# Designing a minibinder for a bacterial OsmC-like protein

How can a small protein cover a greasy patch while also satisfying the positive charges around it? That was the problem posed by this site on a bacterial OsmC-like protein, where alanines, leucines, a methionine and a tyrosine lay alongside lysine and arginine.

The target sequence was: MPELQEEVTVHLINDKVRFTGVSGANPDQPVTFDYKPPLGDGQGYNGLELLLMSFSGCSATAIVYLLRKMRKTVSGLEVQAKGIRREEPPIKLEKIFIKFILNSKDTKDTDIQRAIQLAEQAACPVWQMIKNNVEVVTEYEILS

The starting binder, 72 residues long, was: NKNKTFEELKQEAKDDLVILKKMVKDYKESGGKGKEETILLFEKLAIADLNHGVFDDEMDAMYDKQMDEFLQ

Folding the sequences together gives this model.
Amino acid sequence: MPELQEEVTVHLINDKVRFTGVSGANPDQPVTFDYKPPLGDGQGYNGLELLLMSFSGCSATAIVYLLRKMRKTVSGLEVQAKGIRREEPPIKLEKIFIKFILNSKDTKDTDIQRAIQLAEQAACPVWQMIKNNVEVVTEYEILS
Amino acid sequence: NKNKTFEELKQEAKDDLVILKKMVKDYKESGGKGKEETILLFEKLAIADLNHGVFDDEMDAMYDKQMDEFLQ
């Protein structure tokens, strides 16, 4: 893959603030943005929710890839993320709690701890973008 | 490694795979010497492929073969 760029387009689709977001690479998989009432109708994800999903998906991809490259069996992975806003302006996220719930018959604590560490340090670009602005608290659980 | 091209990154990964083969051989022949350094190189290669897509089919096969031998 020689080009290192990501492209999306976001279209307003009603008379309030609902949008359809379209991936350049996967245009048949749109997402819906909407704001909470009264500005929107609450019929889609808001921006901070999509940030949390971007972080969760990016880190999950890195963790699954790294574990499988180290010959671990990954039969499932669920990521639970919660973001906490600052109480005072700017009201951006100040803390994210992220929990990786892994189904694996052969992954040990040290294996997933290392995969998470590598995702944070190098393998997840979204993590790199947020780590100096938002405190991240990480948790995991391994299910057989 | 600002401004490295895809071809430079791919060549570095190829060179690292050659080094990895030697390290796995030495690890097995020595009964365990260099275990941690060998793990670090496996990780470096995996991250390079994940981030930059440098592995072709031959490089994937080389990596997987060395991982199988390392775990024996």

The binder's second helix lay against the target's Tyr65, Met70, Leu118 and nearby alanines, and reached Arg114. Its third helix presented aspartates to the target's Lys69 and Arg71. All structures and effects on binding were computed, not measured. Each mutant was made from, and compared with, the best binder so far, called the parent.

1. According to the structural model, changing phenylalanine 42 to tyrosine and leucine 50 to aspartate greatly decreased binding. In the parent, Phe42 rested on the target's Met70, and Leu50 on its Ala62 and Tyr65. The mutant could not be placed reliably. Burying a charge at position 50 was a plausible cause, although the new hydroxyl at 42 may also have mattered.

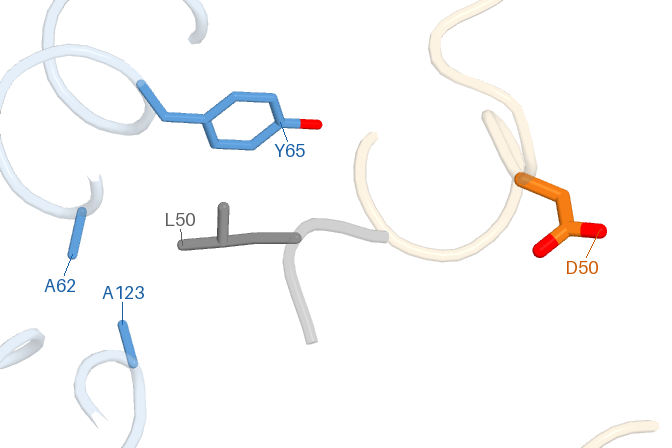
Leucine 50 to aspartate is overlaid on the parent's pose, with the old side chain gray, the new one orange, and target Ala62, Tyr65 and Ala123 blue. Each close-up shows one of several predicted models, with close polar atoms joined by dashes; only those that persist from model to model count as bonds in the text.

2. Introduced into the parent, aspartate 49 to tyrosine and asparagine 51 to methionine produced a predicted loss in binding. Hydrogen bonds to the target's Tyr65 and the backbone of its Ala122 gave way to simple packing. Binder Ala46 gained a backbone hydrogen bond and packing with Tyr65, apparently too little compensation, while binder Ile47 left target Ala123.

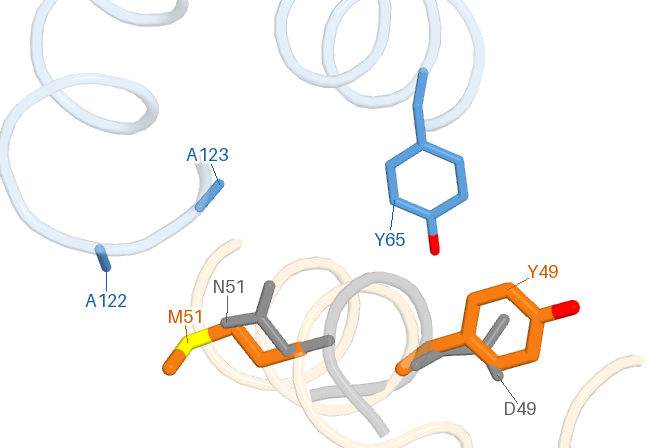
Aspartate 49 to tyrosine and asparagine 51 to methionine appear with target Tyr65, Ala122 and Ala123.

3. Introducing phenylalanine 42 to leucine and glutamate 43 to aspartate decreased the binder's predicted affinity. Asp43 kept the salt bridge to target Arg114 and the contact with Leu118, but neither shortened side chain held on to target Met70. Binder Ala46 also lost target Lys69. Preserving the charge was seemingly not enough.

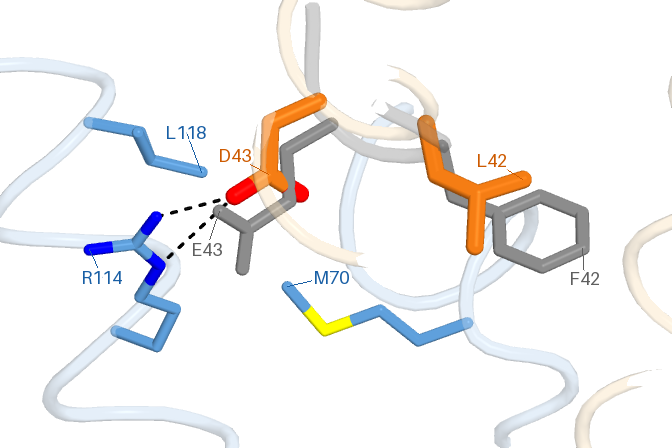
Phenylalanine 42 to leucine and glutamate 43 to aspartate appear with target Met70, Arg114 and Leu118.

4. In the model, glutamate 43 to proline with tyrosine 63 to glutamate sharply decreased binding, leaving no trustworthy complex. Proline could not pair with target Arg114 and probably strained the second helix. On the third helix, the ring that had leaned on target Lys69 was gone too.

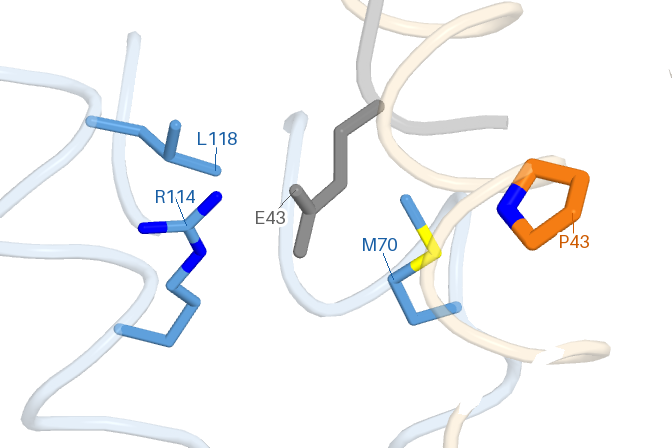
Glutamate 43 to proline is overlaid on the parent's pose beside target Met70, Arg114 and Leu118.

5. Made in the parent, glutamate 43 to lysine and leucine 50 to methionine produced a large loss in computed binding. No convincing arrangement emerged. Lysine would have faced target Arg114 with a like charge, a likely source of repulsion, but any cost of the more flexible methionine could not be separated out.

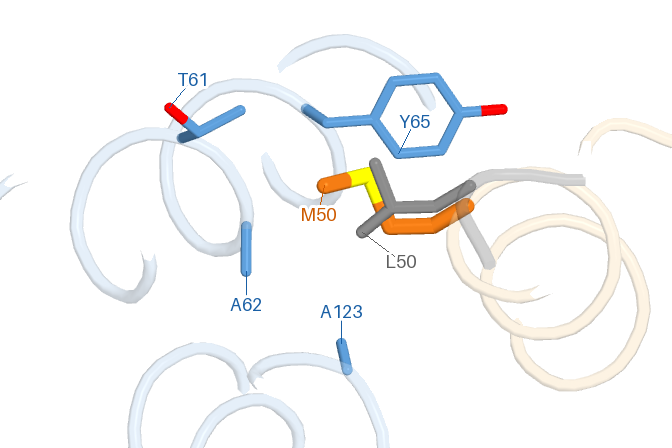
Leucine 50 to methionine is shown with target Thr61, Ala62, Tyr65 and Ala123.

6. Changing leucine 50 to valine and tyrosine 63 to tryptophan increased the binder's predicted affinity. Where tyrosine had only touched target Lys69, tryptophan also hydrogen-bonded to its backbone and extended to Met70, suggesting a use for the larger ring and its NH. Val50 kept target Tyr65 and exchanged Ala62 for Ala123. Binder Asp49 added packing on Tyr65, while binder Asp64 lost its salt bridge to Lys69. This mutant became the parent.

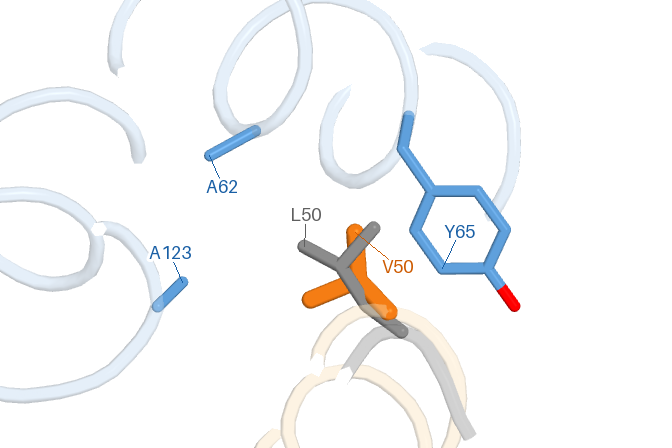
Leucine 50 to valine is shown with target Ala62, Tyr65 and Ala123.

7. According to the model, leucine 40 to tyrosine and asparagine 51 to tyrosine greatly decreased binding, and the binder's position became uncertain. Leu40, on the second helix, had only grazed target Arg114, whereas Asn51 had bonded to the backbone of target Ala122. Replacing that compact amide with a bulky ring seemed the likelier problem.

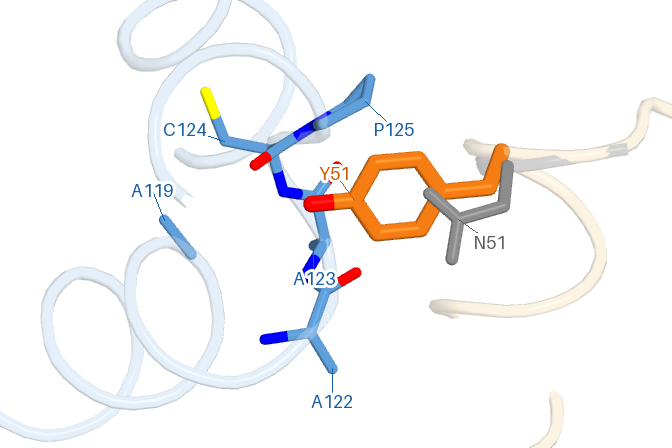
Asparagine 51 to tyrosine is overlaid on the parent's pose near target Ala119, Ala122, Ala123, Cys124 and Pro125.

8. Introduced into the parent, glutamate 43 to methionine and aspartate 68 to glutamate produced a steep predicted loss in binding, with no dependable pose. Methionine could offer packing but no salt bridge to target Arg114. Position 68, on the third helix, kept the charge that had paired with target Arg71, although on a longer arm.

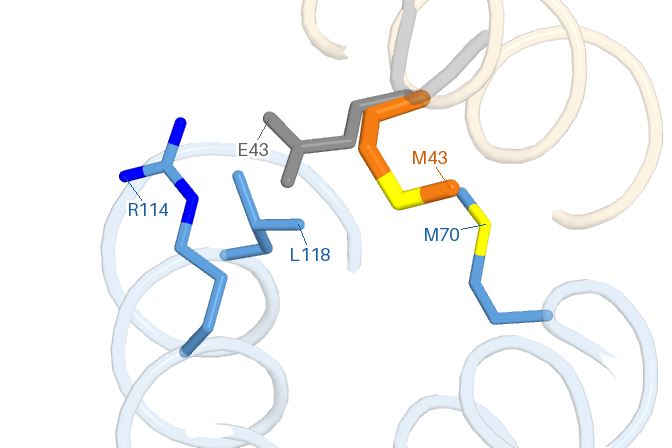
Glutamate 43 to methionine is overlaid on the parent's pose beside target Met70, Arg114 and Leu118.

9. Introducing glutamate 43 to methionine with leucine 71 to phenylalanine greatly decreased predicted affinity. Binder Leu71 had lain against target Arg71, and the model was too unsure to show what a ring did there. Two poor mutants now shared Met43, which cast suspicion on it without isolating it.

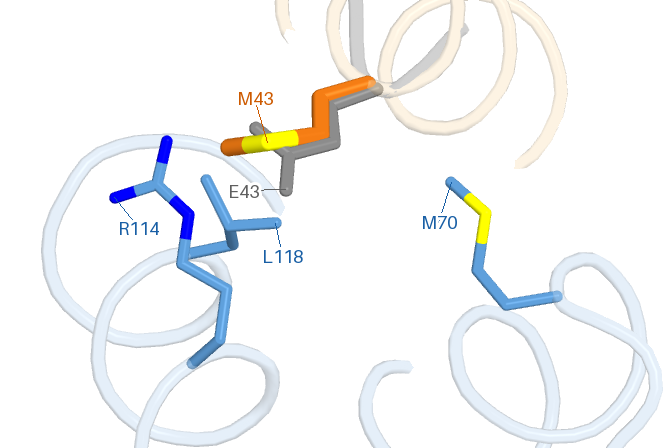
This mutant's glutamate 43 to methionine is superimposed on the parent's pose with target Met70, Arg114 and Leu118.

10. In the model, leucine 40 to glutamate and tryptophan 63 to glutamine severely decreased binding, and no reliable complex formed. Glutamine could still donate a hydrogen bond, but lacked the broad face that had covered target Lys69 and Met70. An added acid near target Arg114 either failed to compensate or did harm itself.

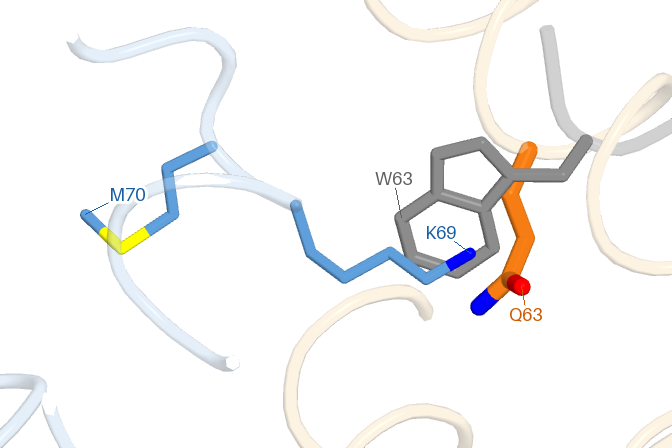
Tryptophan 63 to glutamine is shown with target Lys69 and Met70.

11. Made in the parent, valine 50 to leucine and histidine 52 to methionine produced a predicted gain in binding. The restored leucine regained target Ala62 in place of Ala123. Met52, on the second helix, reached the target's loop residue Leu4, where histidine had found no lasting partner, plausibly widening the nonpolar interface. Binder Ala46 engaged target Tyr65 as binder Asp49 let go of it. The binder's Asp64 recovered its bridge to Lys69, and its Glu43 lost packing on Arg114 but stayed paired with it. Both mutations were carried forward.

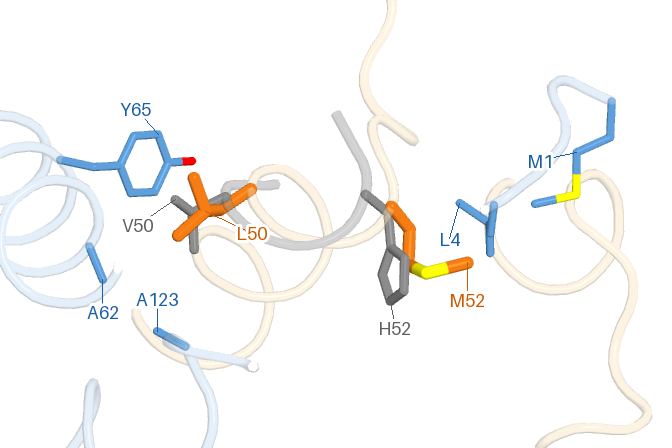
Valine 50 to leucine and histidine 52 to methionine appear with target Met1, Leu4, Ala62, Tyr65 and Ala123.

12. Changing isoleucine 47 to asparagine and asparagine 51 to serine greatly decreased the binder's computed affinity, leaving its placement unresolved. Ile47 had covered the target's Leu118, Ala122 and Ala123, a nonpolar surface probably ill suited to an amide. Serine may also have been too short to reach the Ala122 backbone.

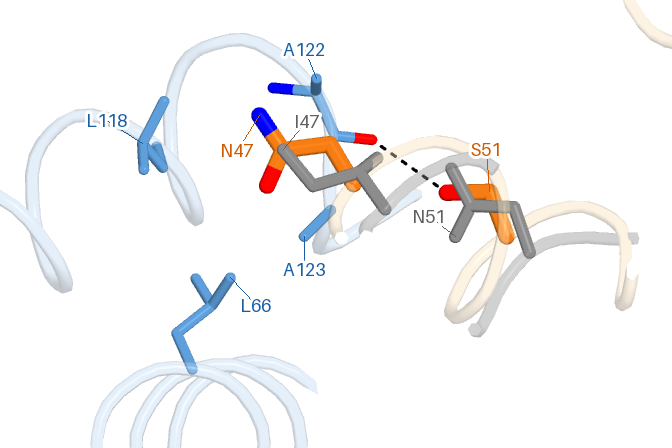
Isoleucine 47 to asparagine and asparagine 51 to serine appear with target Leu66, Leu118, Ala122 and Ala123.

13. According to the model, alanine 46 to leucine and aspartate 49 to asparagine increased binding. Leu46 still touched target Tyr65 and Lys69 and now reached Leu66, apparently filling space that alanine had left open. Its backbone bond to Tyr65 disappeared, but Asn49 hydrogen-bonded to that tyrosine. Binder Leu50 added target Ala123 and binder Asp60 paired with Lys69, although binder Ile47 withdrew from Leu118 and Ala123. This mutant became the parent.

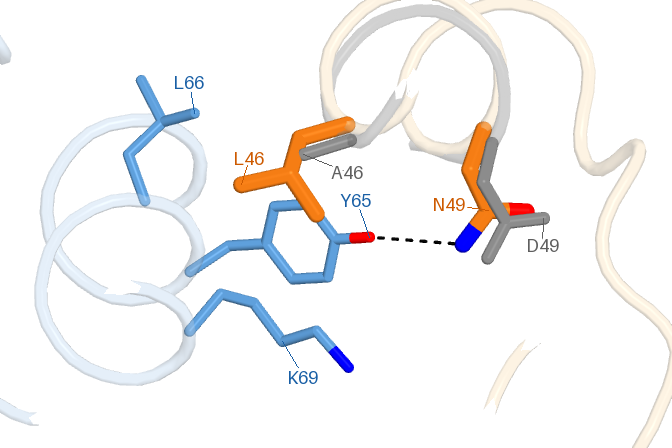
Alanine 46 to leucine and aspartate 49 to asparagine appear with target Tyr65, Leu66 and Lys69.

14. Introduced into the parent, glutamate 43 to alanine and aspartate 68 to glutamate produced a large predicted loss in binding, without a credible pose. Alanine had no charge for target Arg114 and little reach toward Met70 and Leu118. The longer acid at 68, also present in mutant 8, could have contributed.

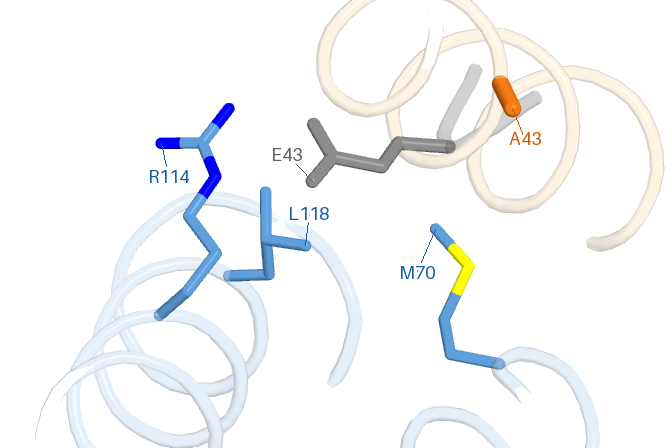
Glutamate 43 to alanine is overlaid on the parent's pose beside target Met70, Arg114 and Leu118.

15. Introducing leucine 46 to tyrosine and asparagine 51 to phenylalanine sharply decreased predicted affinity. The model could not settle on a complex. Tyrosine may have overfilled the space among target Tyr65, Leu66 and Lys69, and a phenyl ring could not replace the hydrogen bond to target Ala122.

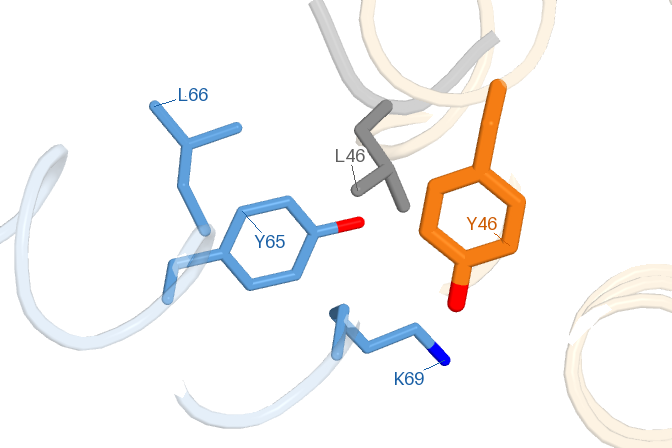
Leucine 46 to tyrosine is overlaid on the parent's pose beside target Tyr65, Leu66 and Lys69.

16. In the model, leucine 46 to isoleucine and asparagine 49 to histidine decreased binding. Isoleucine, which branches nearer the backbone, missed target Leu66, and histidine merely brushed target Tyr65 without a hydrogen bond. Binder Ile47 regained the target's Leu118 and Ala123 as binder Leu50 lost Ala123, an exchange that seemingly fell short.

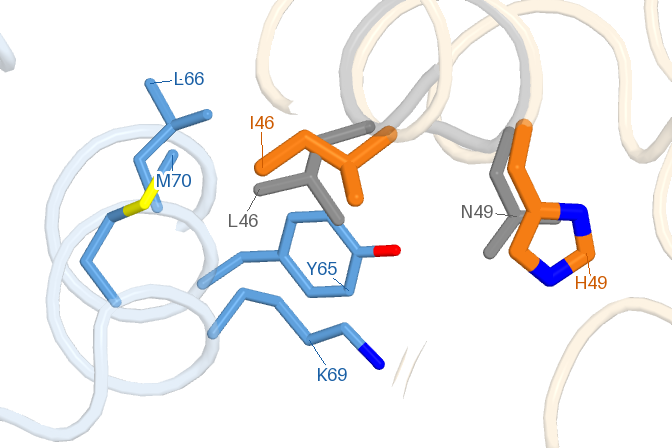
Leucine 46 to isoleucine and asparagine 49 to histidine appear with target Tyr65, Leu66, Lys69 and Met70.

The best design overall was mutant 13: NKNKTFEELKQEAKDDLVILKKMVKDYKESGGKGKEETILLFEKLLIANLNMGVFDDEMDAMWDKQMDEFLQ

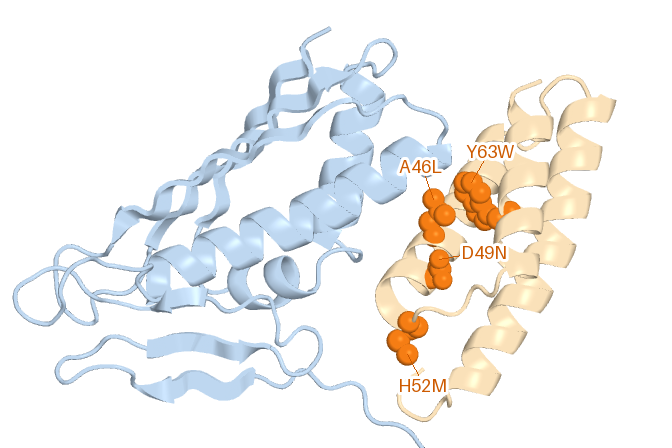
The final complex is shown with the target pale blue, the binder pale orange, and side chains that differ from the start as orange spheres.

This binder carried alanine 46 to leucine, aspartate 49 to asparagine, histidine 52 to methionine and tyrosine 63 to tryptophan. Its interface was modelled with confidence, and it was predicted to bind far better than the starting design. Because mutations came in pairs, the role of each remained an inference.

So what did this target want? On the binder's second helix, the predictions favored fitted nonpolar side chains: leucine at 46 reaching target Leu66, isoleucine at 47 against Ala122, leucine at 50 over Ala62 and Tyr65, and methionine at 52 toward Leu4. Valine also appeared acceptable at 50. Around these, they favored glutamate at 43 for target Arg114, and asparagines at 49 and 51 for target Tyr65 and the Ala122 backbone.

On the third helix, they favored tryptophan at 63 against target Lys69. Aspartates at 60, 64 and 68 met the target's Lys69 and Arg71, with binder Met67 and Leu71 packing alongside, although these positions were probed little or not at all. The predictions argued against replacing the glutamate at 43 or the asparagine at 51, putting polar groups at 47 or 50, placing rings at 46 or 49, or giving up the ring at 63.